# Side-chain edits in a minibinder against an ArsR-family regulator

The helices of an ArsR-family DNA-binding transcriptional regulator pose a mixed chemical problem, with leucines set among charged and polar side chains. A binder has to cover nonpolar surface while replacing the water it strips from polar groups. Here the target comes from Pseudomonadota, and the binder is an 86-residue miniprotein.

Target sequence: MTSDGLLQHLPAQALEHIASYFRTLSETTRLRILNVLRAGPCSVGEIAEKVESSPANVSRHLLLLAQQGLVTRESRGNSVFYSVADPSIFALCDLVCNQVAQRWEAHDSQREAFDQARKQAKKRG

Starting binder: GLLEEFRRETERLIDETVEKMRREGRPLTESNVLQAMVDESPDEMDRLIAMWVEIKARGLASADALLAAAIDLGDYLAARIRRRLQ

Folding the sequences together gives this model.
């Protein structure tokens, strides 16, 4: 029991919440919004500009992100800014991105991979 | 007027979404219904957001309050979804 993963001990309601959390993340516009907010707090207008979308579309996605506790808002004078509530989301996203990148390299450039790795190792030093 | 139209359209979308999810055997939770409304009815959600923003703007002094209204709408919709699921 104690050596098992956390998911094995969760009640069904908690598992549904976790599933909902991942469903919220499985949408490209919401991922782009989170990536914009990685650099710091932004207003809805600034987010809309950076993701090249309408304020209405951005606001629609922010509804779900806020409901999952992924973003918070704060008033600064007459403006409202959004920020990431839990930056551990970026560690999760980085892990997935690294796995995807490894798969692409394995398929697209096997004969070039050795040469590229040698070049990168020497350049980063 | 606008408030009555907004309330009617909100209840219609919630009801349609719940009925669709029930037919599909999907879990009927507040969170799942809201997610389905946002992801599966984007044009209707955009229209609801526009109405909500206009309703709020009639009582608001600045354009930036317009941009804050969407999160308040999320809380409103969650409460209406919860009532519908009782």

All structures and all gains or losses in binding are computed, and no measurement confirms them. Each variant edits the working design, meaning the best binder so far, and is compared with it. The starting binder has no reliably modelled position on the target, so its contacts are unknown.

## 1. Q35D + D72Y

Binder Gln35 in helix 2 becomes acidic, and Asp72 in a loop becomes aromatic. Neither has a known partner. The variant is predicted to bind worse and is dropped. Its placement is also uncertain, so contacts cannot explain the loss.

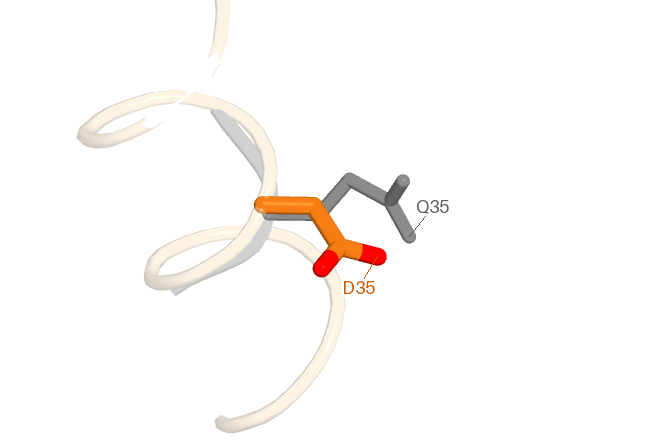
Q35D with the old binder overlaid on the new pose, old side chain gray and new orange; target residues, blue in these close-ups, are too distant to appear. Only one of the repeated predictions is pictured each time, with dashes for its possible hydrogen bonds; the text counts only contacts that most of the models share.

## 2. V38L + D64N

Binder Val38 in helix 2 gains a carbon, while Asp64 in a loop loses its charge. The pair ranks lower and is not kept. No dependable complex emerges to show why.

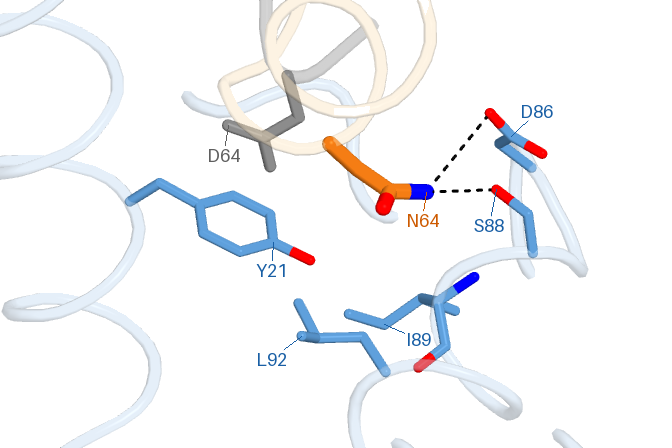
D64N near target Tyr21, Asp86, Ser88, Ile89 and Leu92, with the old binder overlaid on the new pose.

## 3. D39Q + D64S

Two binder aspartates, in helix 2 and a loop, become neutral polar residues. This variant is inferior by the score and is discarded. The docking stays unresolved, leaving the role of either charge unclear.

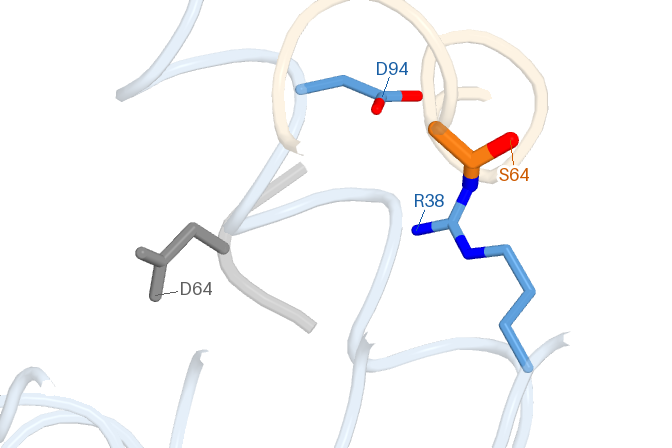
D64S near target Arg38 and Asp94, with the old binder overlaid on the new pose.

## 4. N32I + A65H

Binder Asn32 in helix 2 trades its amide for a branched hydrocarbon, and Ala65 in helix 4 gains an imidazole ring. Predicted binding weakens, so the starting binder stays. Neither new side chain can be placed against the target with confidence.

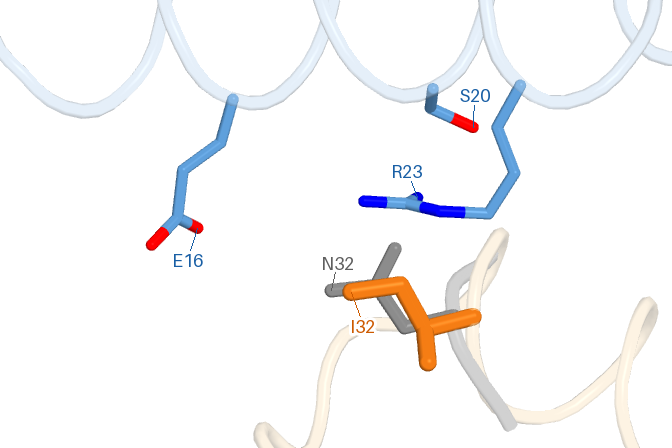
N32I beside target Glu16, Ser20 and Arg23.

## 5. N32K + D72Q

Both edits make the binder more positive, adding a lysine to helix 2 and removing an acid from a loop. The variant ranks lower and is set aside, again without a trustworthy interface to interpret.

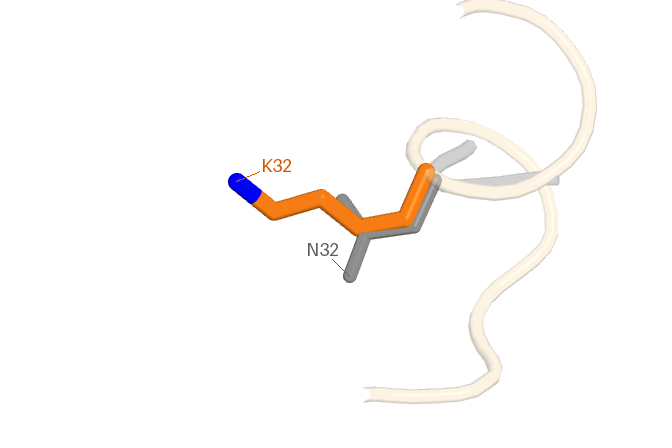
N32K with the old binder overlaid on the new pose and no target residue near enough to draw.

## 6. D46P + A68V

Binder Asp46 in helix 3 becomes proline, and Ala68 in helix 4 becomes valine. The result is inferior by the score and is not retained. Both new residues tend to destabilize helices, which may contribute, but no reliable contacts are available.

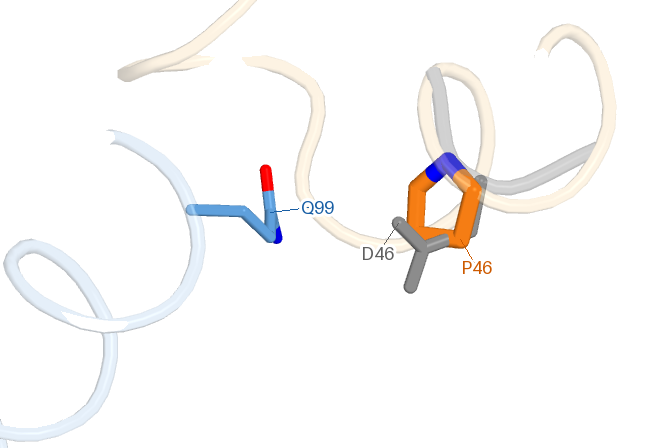
D46P near target Gln99, with the old binder overlaid on the new pose.

## 7. D39S + L67T

Small hydroxyl side chains replace binder Asp39 in helix 2 and Leu67 in helix 4. The ranking is about unchanged, and the working design stays as it is.

The variant does adopt a defined pose. Its Thr67 lies against target Val44, Ser59, Leu62 and Tyr82 and hydrogen-bonds to Ser59, while binder Ser39 has no consistent partner. Plausible contacts alone evidently do not ensure a better prediction.

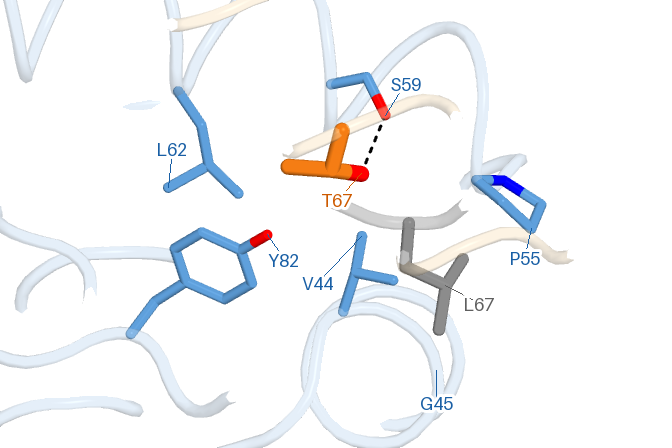
L67T among target Val44, Gly45, Pro55, Ser59, Leu62 and Tyr82.

## 8. L34F + V38A

These edits redistribute bulk along binder helix 2, enlarging Leu34 and trimming Val38 one turn away. The variant is predicted to bind worse and is dropped. Its orientation is too uncertain to suggest a cause.

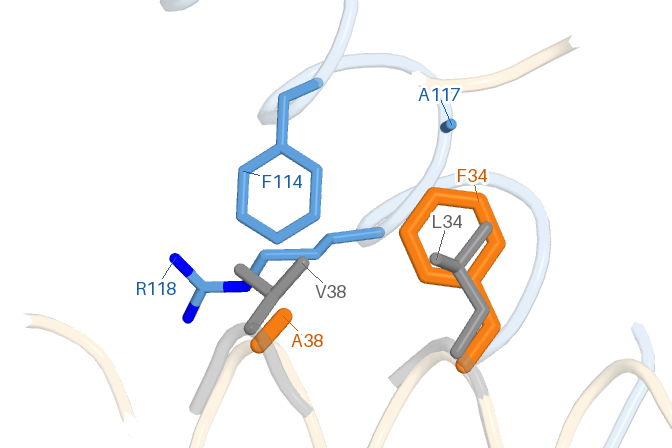
L34F + V38A near target Phe114, Ala117 and Arg118, with the old binder overlaid on the new pose.

## 9. I71L + D75R

Binder Ile71 in a loop becomes its isomer, and Asp75 in helix 5 reverses charge. This pair ranks lower and is rejected, with no settled pose to account for the result.

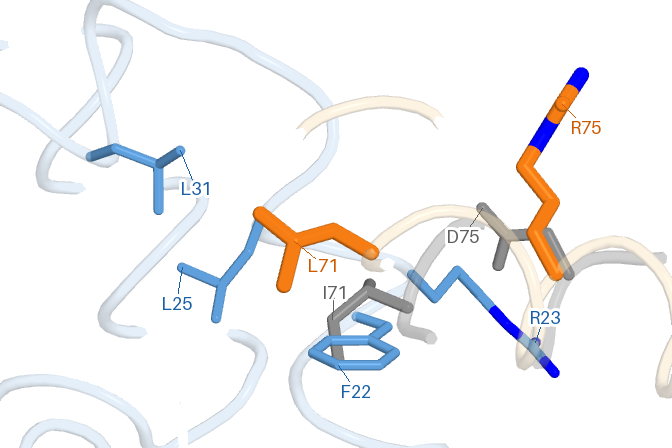
I71L + D75R near target Phe22, Arg23, Leu25 and Leu31, with the old binder overlaid on the new pose.

## 10. K56E + A68M

Binder Lys56 in helix 3 reverses charge, and Ala68 in helix 4 takes a long, flexible nonpolar side chain. The variant is predicted to bind far better and becomes the working design.

The complex is now well defined, yet neither new residue consistently touches the target, so direct contacts do not explain the gain. Methionine might improve the binder's own packing, or glutamate its charge balance with an arginine-bearing surface. The two effects cannot be separated.

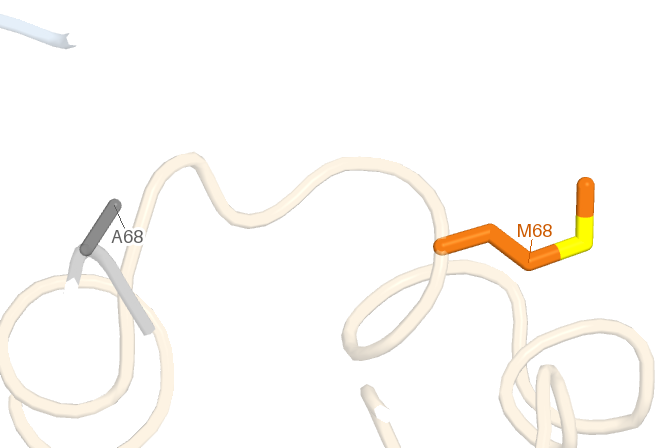
A68M with the old binder overlaid on the new pose and no target residue within drawing range.

## 11. V38M + A78L

Binder Val38 rests against target Arg60 and Leu64, while Ala78 in helix 5 grazes target Gln67. With both enlarged, the variant ranks far lower and is discarded.

The defined pose is lost. Methionine may crowd a spot that fits valine, or leucine may suit the polar glutamine poorly.

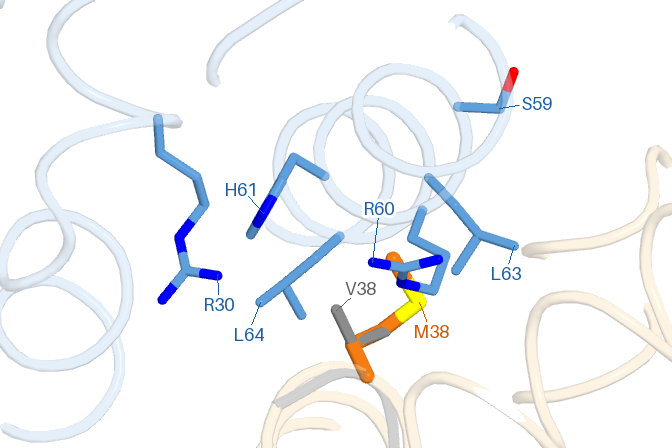
V38M, overlaid on the earlier design's pose, among target Arg30, Ser59, Arg60, His61, Leu63 and Leu64.

## 12. R23A + Q35A

Binder Arg23 in helix 1 has no lasting target contact. Binder Gln35 hydrogen-bonds to the backbone of the target's own Arg23 and packs against that residue and target Leu64. Cutting both binder residues to alanine is predicted to weaken binding, and the edits are not kept.

Binder Ala35 retains only the leucine contact, and Ala23 remains off the interface. The missing hydrogen bond and packing are the likeliest cause, although an indirect effect in helix 1 is possible.

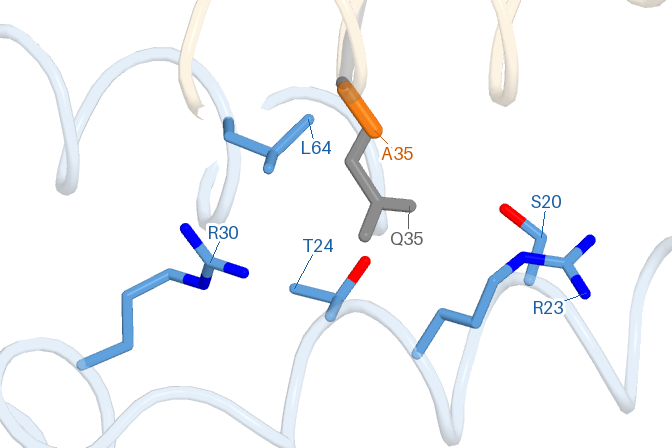
Q35A beside target Ser20, Arg23, Thr24, Arg30 and Leu64.

## 13. S31Q + D46E

Binder Ser31 in helix 2 hydrogen-bonds to target Gln68, and binder Asp46 lies against target Arg60, forming a salt bridge. Both are lengthened. The variant is superior by the score, and both edits are carried forward.

Binder Glu46 preserves the salt bridge and packs against target Ala56, and the backbone of binder Val38 gains a hydrogen bond to Arg60. Binder Gln31 only brushes target Ser20, Gln67 and Gln68. A better fit around the arginine is a plausible reason, though neither edit is tested alone.

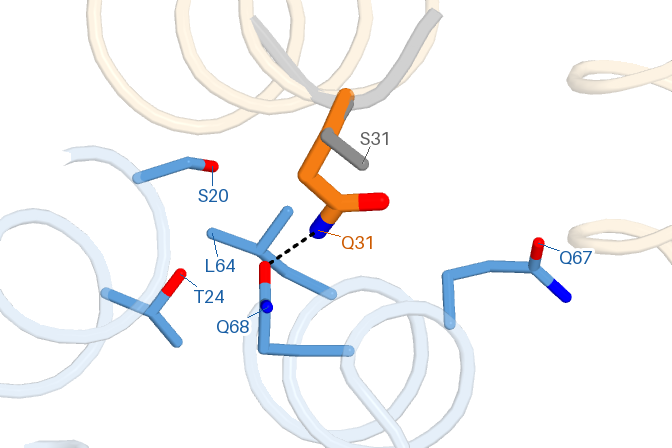
S31Q beside target Ser20, Thr24, Leu64, Gln67 and Gln68.

## 14. E46L + A78N

Leucine replaces binder Glu46, which pairs with target Arg60 and touches Ala56. Asparagine replaces binder Ala78, at the fringe of target Gln67. The variant is predicted to bind far worse and is dropped.

Its placement becomes unreliable. Leucine cannot balance the arginine's charge, which probably matters, but asparagine is a poor helix former and may share responsibility.

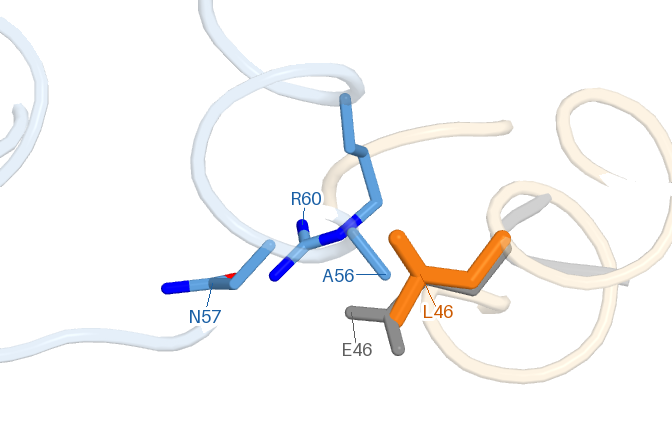
E46L, overlaid on the earlier design's pose, beside target Ala56, Asn57 and Arg60.

## 15. L66A + A78K

Binder Leu66 in helix 4, which has no regular target partner, shrinks to alanine. Binder Ala78, in marginal contact with target Gln67, becomes lysine. The variant ranks higher and is the new working design.

Binder Lys78 packs along Gln67 and hydrogen-bonds to both its side chain and its backbone. Binder Gln35 also gains a hydrogen bond to target Thr24, while binder Ala66 stays out of contact. Lysine plausibly helps by combining reach with a donor group, which neither leucine nor asparagine does to the same extent. L66A may also contribute.

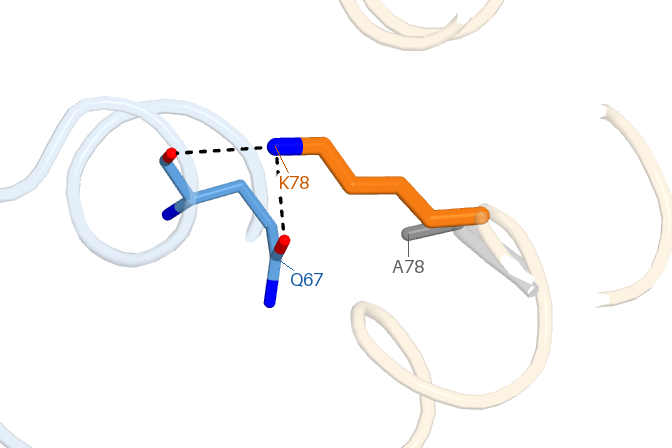
A78K beside target Gln67.

## 16. P42D + M45Q

Binder Pro42 and Met45 in helix 3 both pack against target Arg60, and both become polar. The variant is far inferior by the score and is rejected.

No dependable pose remains. Although aspartate could in principle pair with arginine, the result suggests that these positions serve better as nonpolar cover for its side chain. Losing proline may also alter the start of the helix.

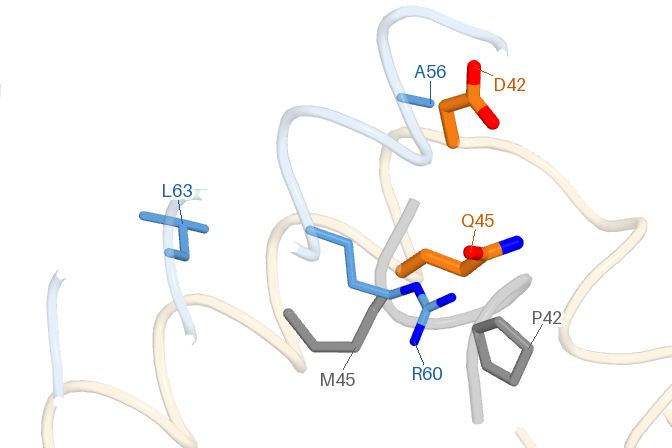
P42D + M45Q beside target Ala56, Arg60 and Leu63.

## 17. V38A + G74A

Binder Val38 touches target Arg60 and Leu64 and hydrogen-bonds to Arg60 through its backbone. Binder Gly74 in helix 5 skims target Leu63 and Gln67. With alanine at both positions, predicted binding falls sharply, and the working design stands.

The complex is no longer well defined. Trimming valine may leave a gap, while a methyl group in place of glycine may obstruct close approach.

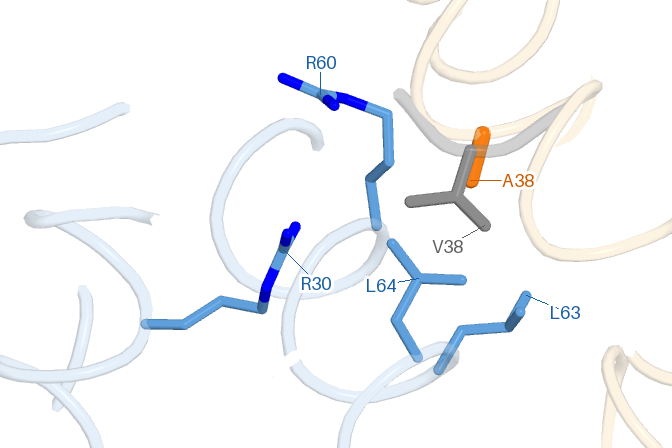
V38A among target Arg30, Arg60, Leu63 and Leu64.

## 18. V38L + E56S

Binder Val38, against target Arg60 and Leu64, becomes leucine. Binder Glu56, with no steady partner, becomes serine. The variant ranks far lower and is not adopted.

Binder Leu38 keeps the old contacts and adds target Leu63, and Ser56 stays off the interface, but the pose shifts. Binder Gln31 leaves target Gln68 for Gln67, binder Ile49 picks up target Ala56, and binder Pro27 loses target Glu16. The extra bulk may displace the binder, though the loss of Glu56's charge could also matter.

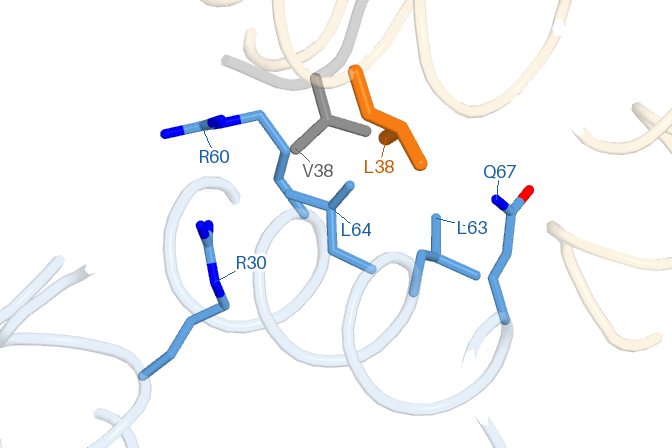
V38L among target Arg30, Arg60, Leu63, Leu64 and Gln67.

## 19. D39L + D72L

Binder Asp39 forms a salt bridge with target Arg30, and binder Asp72 lightly touches target Gln67. Replacing both with leucine is predicted to make binding far worse, and the edits are discarded.

The pose becomes uncertain. Removing the arginine's partner is a likely cause in this arrangement, although the change at position 72 cannot be excluded.

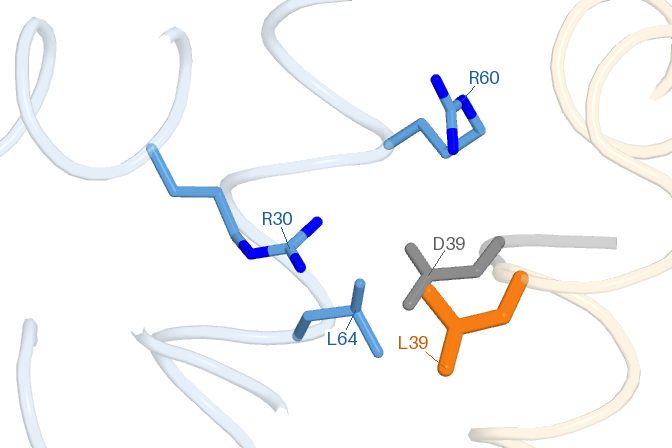
D39L beside target Arg30, Arg60 and Leu64.

## What the predictions favor

The best design is variant 15, which carries S31Q + D46E + K56E + L66A + A68M + A78K. It ranks far above the start and has a confidently modelled interface.

Final binder: GLLEEFRRETERLIDETVEKMRREGRPLTEQNVLQAMVDESPDEMERLIAMWVEIEARGLASADAALMAAIDLGDYLKARIRRRLQ

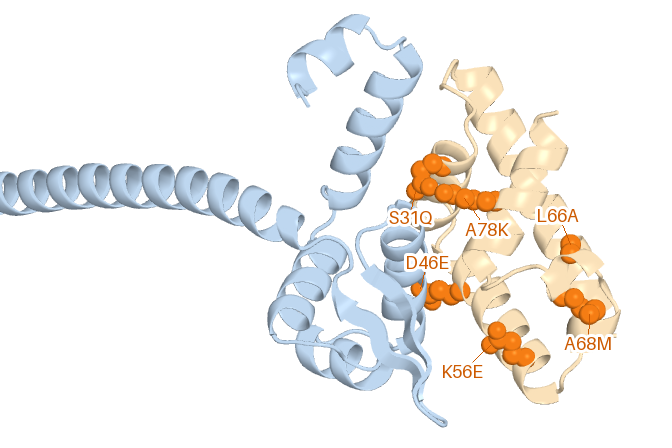
The final complex, with the target pale blue, the binder pale orange and the side chains that differ from the start shown as orange spheres.

The predictions favor acidic partners for two target arginines: binder Asp39 for Arg30 and binder Glu46 for Arg60. Arg60 also takes nonpolar cover from binder Val38, Pro42, Met45 and Ile49. Target Leu63 and Leu64 form a hydrophobic patch, met by binder Leu34, Val38, Ile49 and Leu73. Valine appears to be the preferred size at position 38, since every variant with alanine, leucine or methionine there ranks lower, though each carries a second edit.

Around this center, the models favor hydrogen-bonding side chains. Binder Gln35 engages target Arg23 and Thr24, binder Asn32 reaches target Glu16 and Arg23, binder Gln31 meets target Gln68, and binder Asp75 and Lys78 hold target Gln67. Away from the interface, Glu56 and Met68 are worth retaining together.

The predictions argue against making binder positions 39 and 46 hydrophobic, making 42 and 45 polar, shortening Gln35 or resizing Val38. Because all edits come in pairs, these preferences for single positions remain inferences.